# Designing a minibinder for general stress protein 26

The starting design is a 63-residue helical minibinder lying against general stress protein 26 from Flavobacteriaceae.

Target sequence: MYNDEILSRDEKINKIRGIVRDNPICMMATNLVKIPFSAYPMTTLDLVDKGDLIFFTSKKATPFNEIEKDNRVQLLYANDDKKEYLNVFAHATHIFDNLLLDKLWTPIMNRWFDGKNDPDLVILSVSIVHANYWISEDSDSGESGFINLQNYGDVDYKVDQ

Starting binder: MDEEDYEEFAEIMELFLKITKLLREKGSEELAFKFQFIGNGGPNGTNKDLIKKMKEFVELLES

In silico complex, binder last:
């Protein structure tokens, strides 16, 4: 089994991007401190270079208020055809970004929103903290690993030497 | 979590895997957003209500 803890940040993001591109629909769990927690299907539109997963959603959708109260989310991507699984812990933020809106908007979205200027339309930016992935092969050559995209603070050695 | 909650969660995850498989085969942004809005529904949705809507969506995708 190959362990990917030694990957560069770009290689980590590209690993996640490949899994998400193959299977963009996840279950997003919110309100993680509550038992039972809530989970919602969400379609990933992009993974931007800084490591954020991008979604369009509505201020009227049930998870909106839950995310505003507690921005911690867990995302599960499960692809049984390719045996690819990704479990992401992240911080979700509702944002306004005209460039992302213009980049990712498609006309079919008019079925769900009143154009790009719909006051209920919101971009959800999901900043990945860490993730676990599993890629199982037909042979014994499966792969799994842990990806940490959280910036570590420097270990500050206060000990007198 | 009691036994009914576990059974409902397991059924939701089975339906999720089935729906996402069908969506990978049919490949439609419209259908992906339809699934999202079904699952993100109005306030106070229950797991039983979600299961019903997901089953109806499977029937739509298989038709």
């Amino acid at each position: 089994m190959y362990n990917d803890e030694i990957l560069s940040r770009d290689e980590k993001i590209n690993k996640i991007r490949g899994i998400v591109r193959d299977n963009p629909i996840c279950m997003m769990a919110t309100n993680l401190v509550k038992i039972p927690f809530s989970a919602y299907p969400m379609t990933t539109l992009d993974l931007v270079d800084k490591g954020d997963l991008i979604f369009f959603t509505s201020k009227k959708a049930t998870p909106f208020n839950e995310i505003e109260k507690d921005n911690r989310v867990q995302l599960l991507y499960a692809n049984d055809d390719k045996k690819e699984y990704l479990n992401v812990f992240a911080h979700a933020t509702h944002i306004f970004d005209n460039l992302l809106l213009d980049k990712l908007w498609t006309p079919i979205m008019n079925r769900w929103f009143d154009g790009k200027n719909d006051p209920d339309l919101v971009i959800l930016s999901v900043s990945i903290v860490h993730a676990n992935y599993w890629i199982s092969e037909d042979s014994d050559s499966g792969e799994s690993g842990f990806i940490n995209l959280q910036n570590y603070g420097d270990v500050d050695y206060k000990v007198d030497q | 979590m009691d036994e009914e909650d576990y059974e409902e969660f397991a059924e939701i995850m089975e339906l999720f895997l089935k729906i996402t498989k069908l969506l990978r085969e049919k490949g439609s942004e419209e259908l992906a957003f339809k699934f999202q809005f079904i699952g993100n529904g109005g306030p106070n949705g229950t797991n039983k209500d979600l299961i019903k809507k997901m089953k109806e969506f499977v029937e739509l995708l298989e038709s």

The binder's first helix sets F16 against target I25, C26 and M27, while its K21 and R24 form salt bridges with target D81. Its second helix brings F33 and F37 to target W112, and its Q36 hydrogen-bonds to the target backbone.

All structures and outcomes here are computed, and no binding has been measured. Each mutant is built on, and compared with, the best design so far. Residues are the binder's unless marked as the target's.

## 1. L17I/K21R/F37I/G39S

L17 grazes target A78 and D80, K21 pairs with target D81, F37 contacts target W112 and F113, and G39 skims target Y40 and P41. What does changing them do?

The prediction comes out level, and the starting design stays. I37 loses target F113, but I17 and S39 settle closer to the target and R21 pairs with target D80. Gains and losses may cancel.

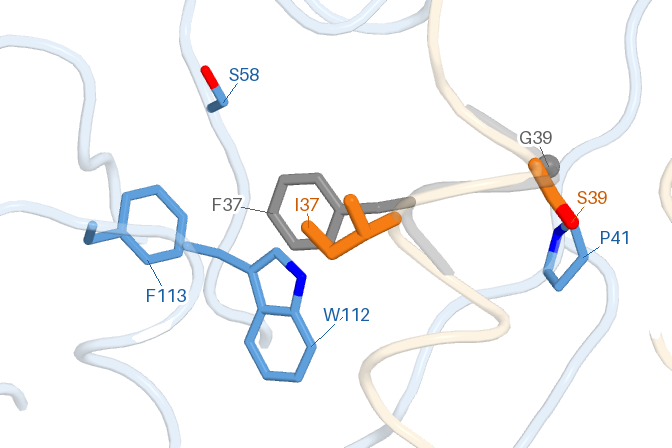
F37I/G39S near target P41, W112 and F113, with old side chains gray, new ones orange and target residues blue. Dashes in these pictures mark polar contacts in a single prediction; the text counts only contacts that most of the models share.

## 2. M13I/R24N

M13 brushes target M27 and L76, while R24 hydrogen-bonds to target N23 and N79 and pairs with target D81. How do shorter side chains fare?

They come out behind in the prediction. N24, uncharged and short, loses those bonds. That is a likely cause, though M13I may contribute.

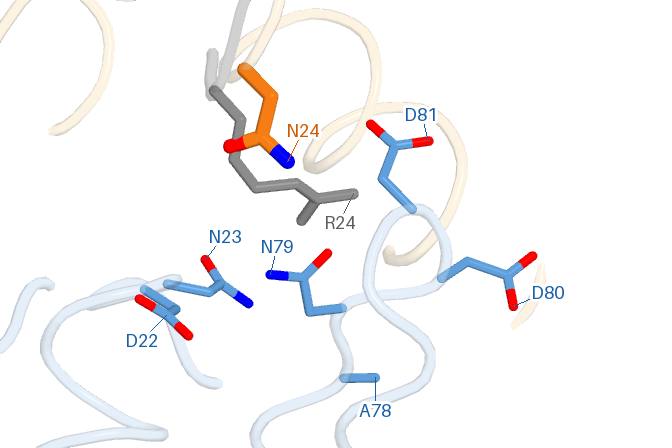
R24N near target N23, N79 and D81.

## 3. D5F

D5, early in the first helix, makes no lasting contact with the target. What happens with an aromatic ring there?

This mutant comes out ahead in the prediction and becomes the best design so far. F5 rests against target I35, P36 and F37, probably burying a hydrophobic patch that suits aspartate poorly.

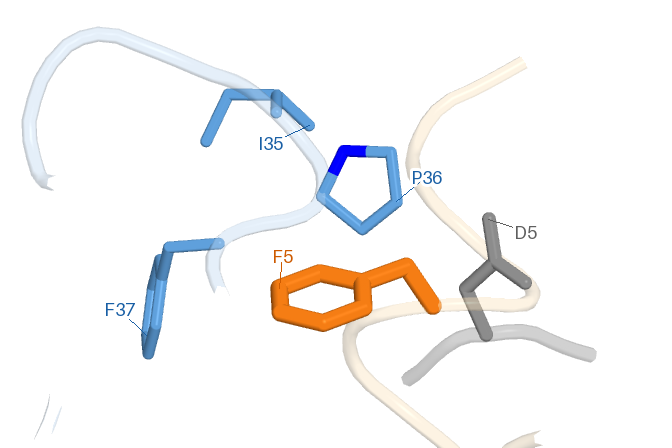
D5F beside target I35, P36 and F37.

## 4. F16L/F37Q

F16 covers target I25, C26 and M27, and F37 meets target W112 and F113. What follows from replacing both rings?

The mutant falls far behind in the prediction. The binder sits differently, with L16 at target T106 and Q37 out of contact. One or both rings probably hold the original orientation.

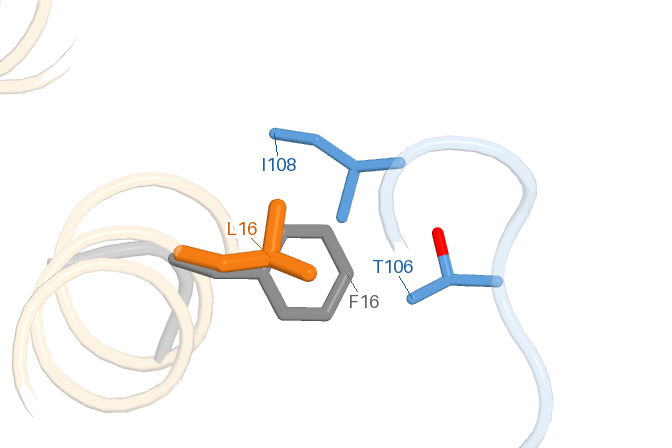
F16L near target T106 and I108, with the two binders overlaid.

## 5. F5H/A32M

F5 lies on target I35, P36 and F37, and A32 touches target I25. How do histidine and methionine compare?

The prediction is about even, so neither edit is kept. H5 retains only target P36, while M32 adds target T43, perhaps offsetting the loss.

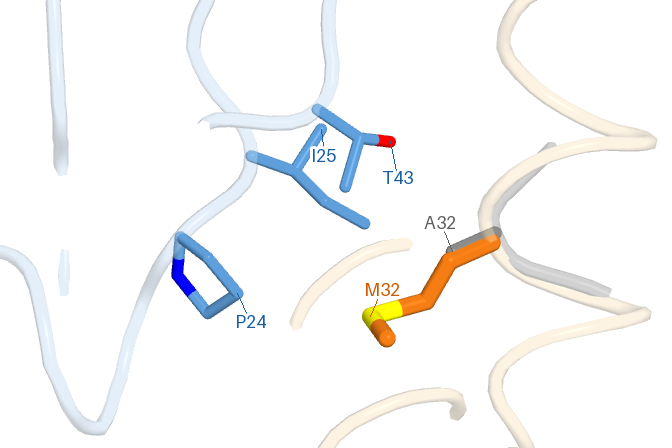
A32M near target P24, I25 and T43.

## 6. F5W/A32L/F33Y/F35L

F5 covers the patch around target P36, A32 and F35 touch target I25, and F33 nestles among target L45, M109 and W112. What does reshaping them do?

It puts the mutant far behind in the prediction, with no reliable placement on the target. Tyrosine's hydroxyl may suit the hydrophobic site at position 33 poorly, but no edit is isolated.

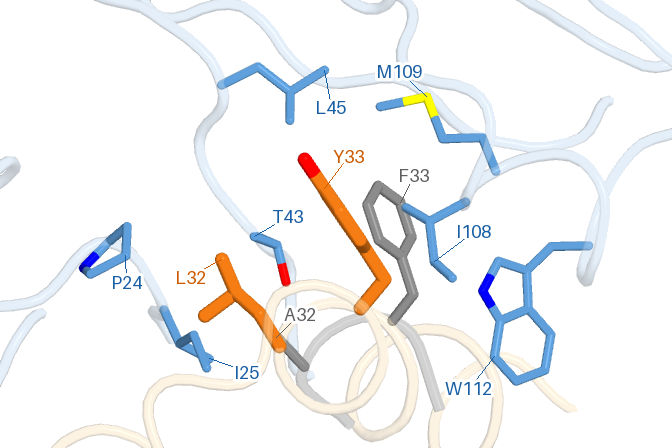
F33Y/A32L near target I25, L45, M109 and W112.

## 7. Y6L

Y6 only brushes target I35. Does leucine make a difference?

Hardly any in the prediction, and Y6 stays. L6 holds no contact with the target, suggesting that this position contributes little.

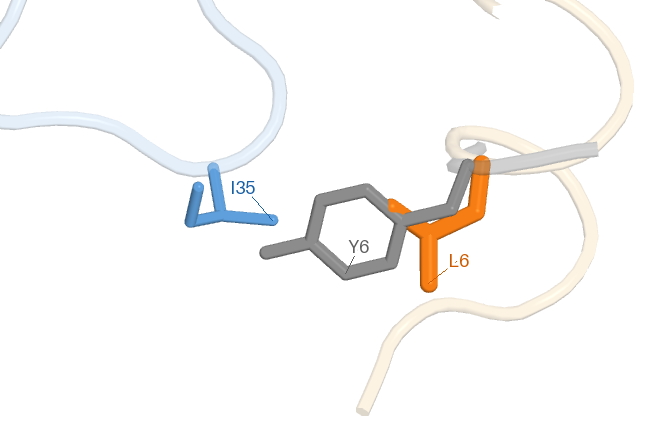
Y6L near target I35.

## 8. D2N/F5D/A32K/G39S

D2 touches target I35, F5 covers target I35, P36 and F37, A32 meets target I25, and G39 skims target Y40 and P41. How does this set fare?

It comes out behind in the prediction. N2 loses contact and D5 reaches only target P36, though K32 still meets target I25. Undoing D5F probably accounts for some of the drop.

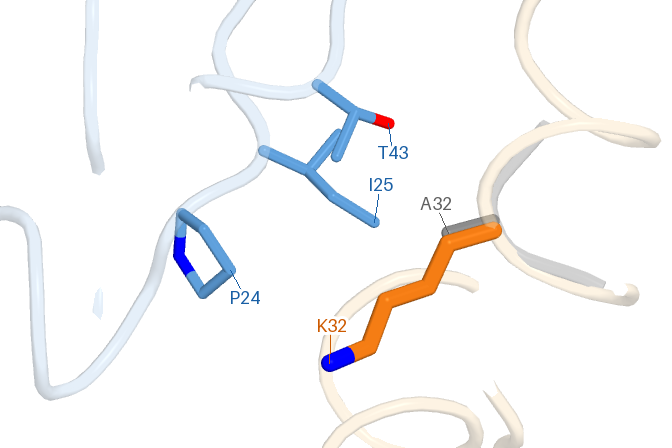
A32K near target P24, I25 and T43.

## 9. Y6E/I12F/E29D/F37M

Y6 and I12 graze target I35 and M27 respectively, E29 hydrogen-bonds to target T106, and F37 contacts target W112 and F113. Where do these edits lead?

The mutant lands far behind in the prediction. F12 rests on target M27 and M37 keeps the ring's partners, but D29 loses its hydrogen bond, and F5 and F9 leave target F37. Several small losses may add up.

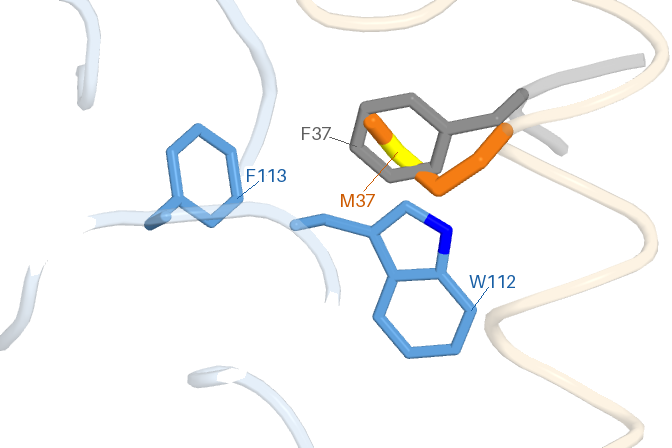
F37M beside target W112 and F113.

## 10. M13I/L23F/E30Q/F33Y

M13 touches target M27 and L76, L23 meets target I25, E30 pairs with target R111, and F33 sits among target L45, M109 and W112. What is the combined effect?

Far behind is where the prediction puts this mutant, and its position is uncertain. Glutamine cannot form the salt bridge, and F33Y is again a suspect, though neither is tested alone.

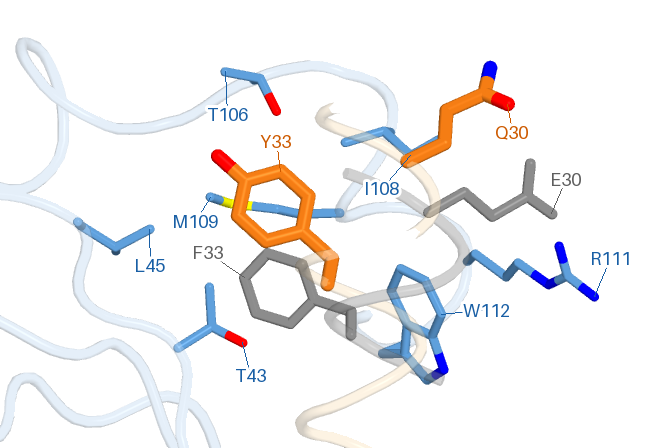
F33Y/E30Q near target L45, M109, R111 and W112.

## 11. Y6F/F16I/E30R/K34M

Y6 brushes target I35, F16 covers target I25, C26 and M27, E30 pairs with target R111, and K34 leans on target W112. How does the mutant compare?

It trails far behind in the prediction and finds no dependable fit. R30 could repel target R111, and isoleucine may fill the ring's site poorly.

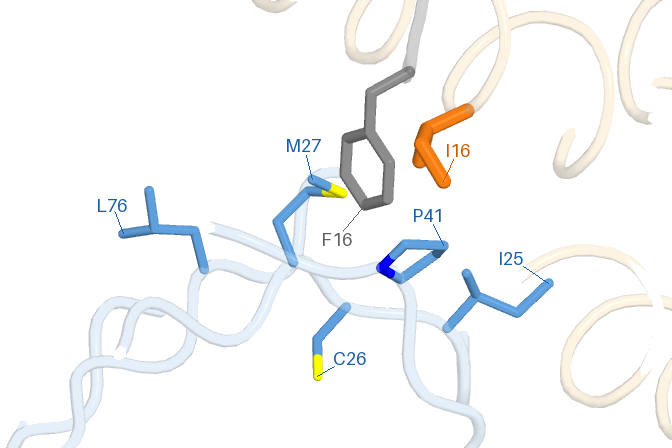
F16I near target I25, C26 and M27.

## 12. F16W/R24H

F16 lies on target I25, C26 and M27, while R24 bonds to target N23, N79 and D81. What do tryptophan and histidine bring?

The pair comes out far behind in the prediction, without a trustworthy binding arrangement. Tryptophan may be too bulky, and histidine lacks arginine's reach and dependable charge.

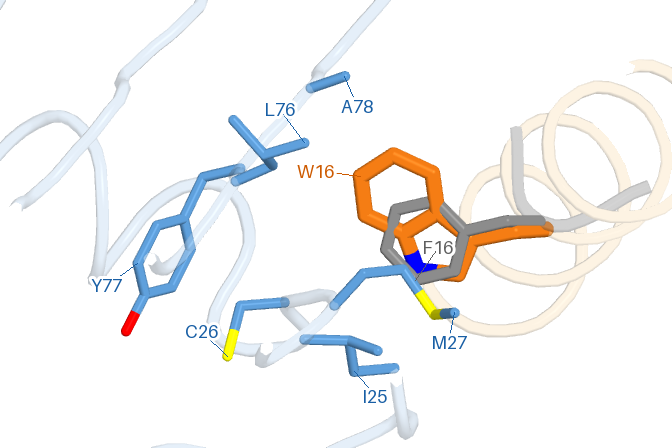
F16W near target I25, C26, M27 and L76.

## 13. L17V/A32M

L17 contacts target A78, and A32 contacts target I25. What comes of shrinking one and lengthening the other?

The prediction puts this mutant ahead, making it the best design so far. V17 meets target D80 and M32 stays on target I25, while F33 adds target T43 and I108. The second helix may seat better, but the credit cannot be divided between the edits.

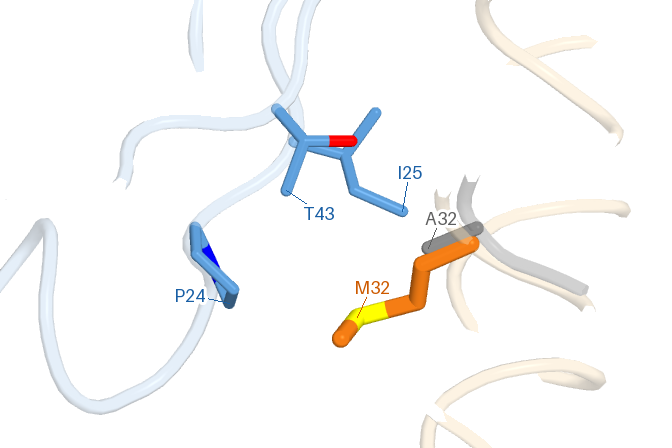
A32M near target P24, I25 and T43.

## 14. E29T

E29 hydrogen-bonds to target T106 and touches target I108. How does threonine do?

It comes out level in the prediction and is not kept. T29 merely grazes target I108, so the hydrogen bond seems dispensable, and its loss alone is unlikely to explain mutant 9.

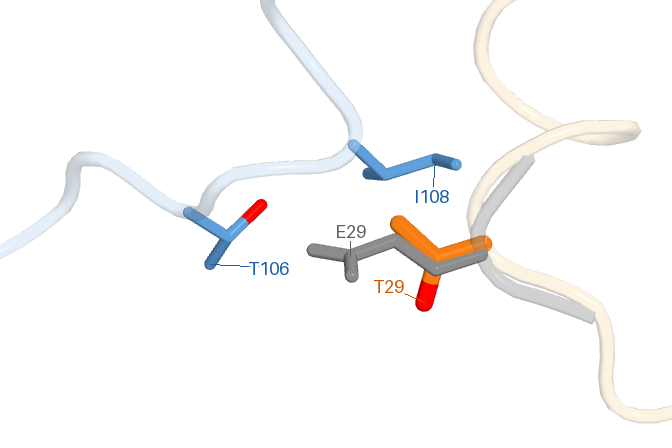
E29T near target T106 and I108.

## 15. F5M/F16M/N47P/L50F

F5 and F16 cover their patches around target P36 and C26. In the third helix, N47 is clear of the target and L50 skims target M27 and A39. What happens when all four change?

The mutant drops far behind in the prediction. M16 keeps the ring's partners and F50 reaches target P41, but M5 loses contact. That loss may matter, and proline could disturb the third helix.

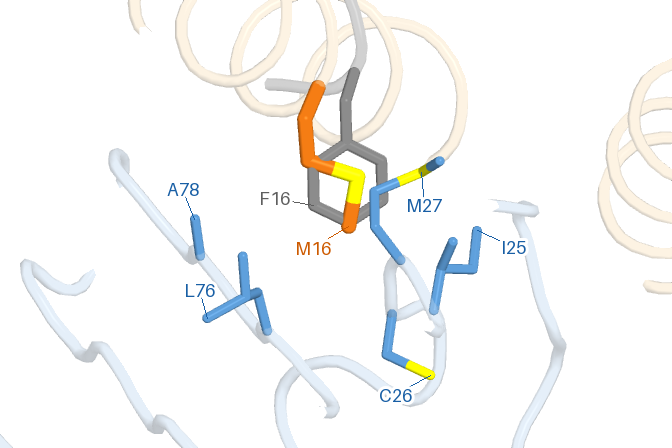
F16M beside target I25, C26 and M27.

## 16. K34E/Q36F

K34 leans on target W112, and Q36 hydrogen-bonds to the backbone of target T43 and F56. How do an acid and a ring fare?

They come out far behind in the prediction, which cannot place the binder with confidence. Phenylalanine cannot make glutamine's hydrogen bonds, a plausible cause, though K34E may share the blame.

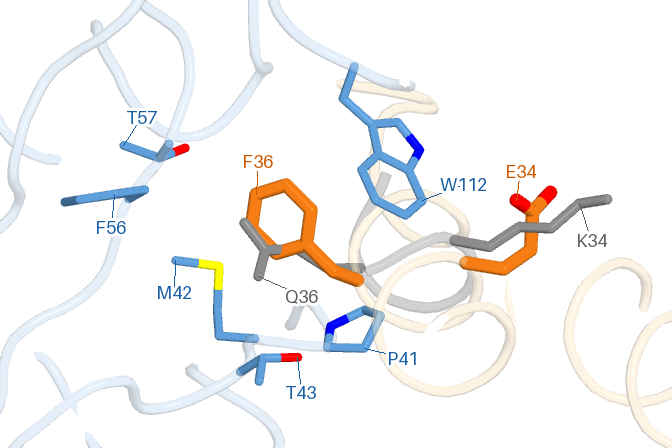
Q36F/K34E near target T43, F56 and W112.

## 17. K34M/N44A

K34 touches target W112, while N44, in a loop, makes no lasting contact. What do nonpolar replacements do?

The prediction hardly moves, and the edits are set aside. M34 still meets target W112, and A44 grazes target T62. Lysine's charge appears unnecessary here.

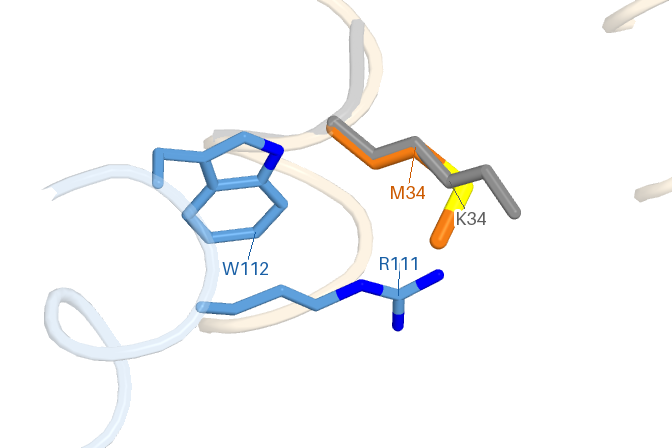
K34M near target R111 and W112.

## 18. F5K/E30K/F33L/Q36G

F5 covers the patch around target P36, E30 pairs with target R111, F33 fills the site by target M109 and W112, and Q36 bonds to the target backbone. What results?

This mutant comes out far behind in the prediction, with no settled position. It gives up two rings, a salt bridge and side-chain hydrogen bonds, any of which could matter.

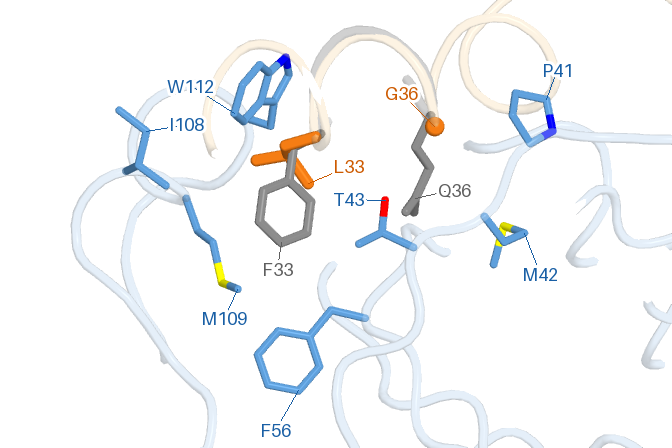
F33L/Q36G near target T43, F56, M109 and W112, with the two designs overlaid.

## 19. K34M/G41Q/G42V/N44A

K34 touches target W112, G41 grazes target T62, G42's backbone hydrogen-bonds to that same threonine, and N44 stays clear. How does this combination compare?

It comes out ahead in the prediction, and all four edits are kept. V42 preserves the backbone bond, A44 brushes target S38, Y40, T62 and E66, and G45 gains a backbone hydrogen bond to target S38. Since K34M/N44A alone came out level, replacing the glycines probably matters, perhaps by steadying the loop.

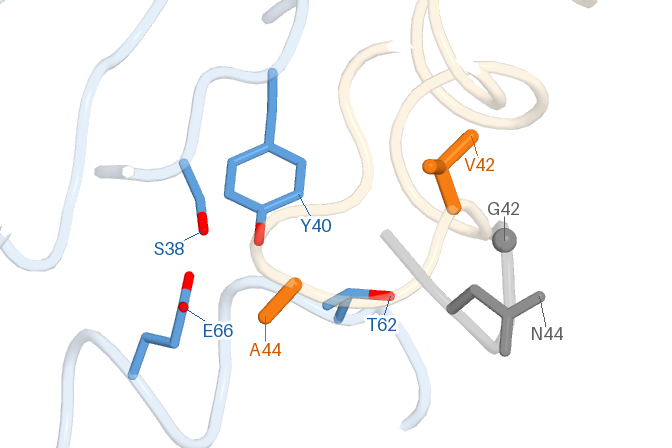
G42V/N44A near target S38, Y40, T62 and E66.

## What this target wants from a binder

The best design overall carries D5F/L17V/A32M/K34M/G41Q/G42V/N44A. It comes out far ahead of the start in the prediction, with a confidently modelled interface.

Final binder: MDEEFYEEFAEIMELFVKITKLLREKGSEELMFMFQFIGNQVPAGTNKDLIKKMKEFVELLES

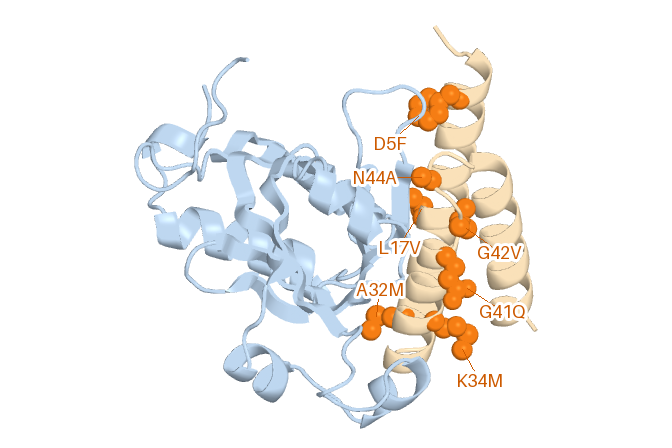
The final complex, with the target pale blue, the binder pale orange and side chains that differ from the start as orange spheres.

The predictions favor phenylalanine at position 5, over target I35, P36 and F37, the only gain traced to a single edit. They also favor keeping F16 on target I25, C26 and M27, and F33 in the hydrophobic site by target L45, M109 and W112. F37 adds target F113, although a mutant with isoleucine there holds level.

Among polar residues, they favor R24's long, positive side chain at target N23, N79 and D81, E30's negative charge at target R111, and Q36's amide against the target backbone. Mutants altering F16, R24, E30, F33 or Q36 all fall behind, though always with other edits present.

Small hydrophobic V17 with longer M32 is favored as a pair, as is Q41/V42 with M34/A44, where the loop's backbone bonds to target T62 and S38. Positions 6, 29 and 34 tolerate some change. The predictions argue against aspartate at position 5, a positive charge facing target R111, resizing the rings at 16 and 33, and removing the hydrogen-bonding side chain at 36.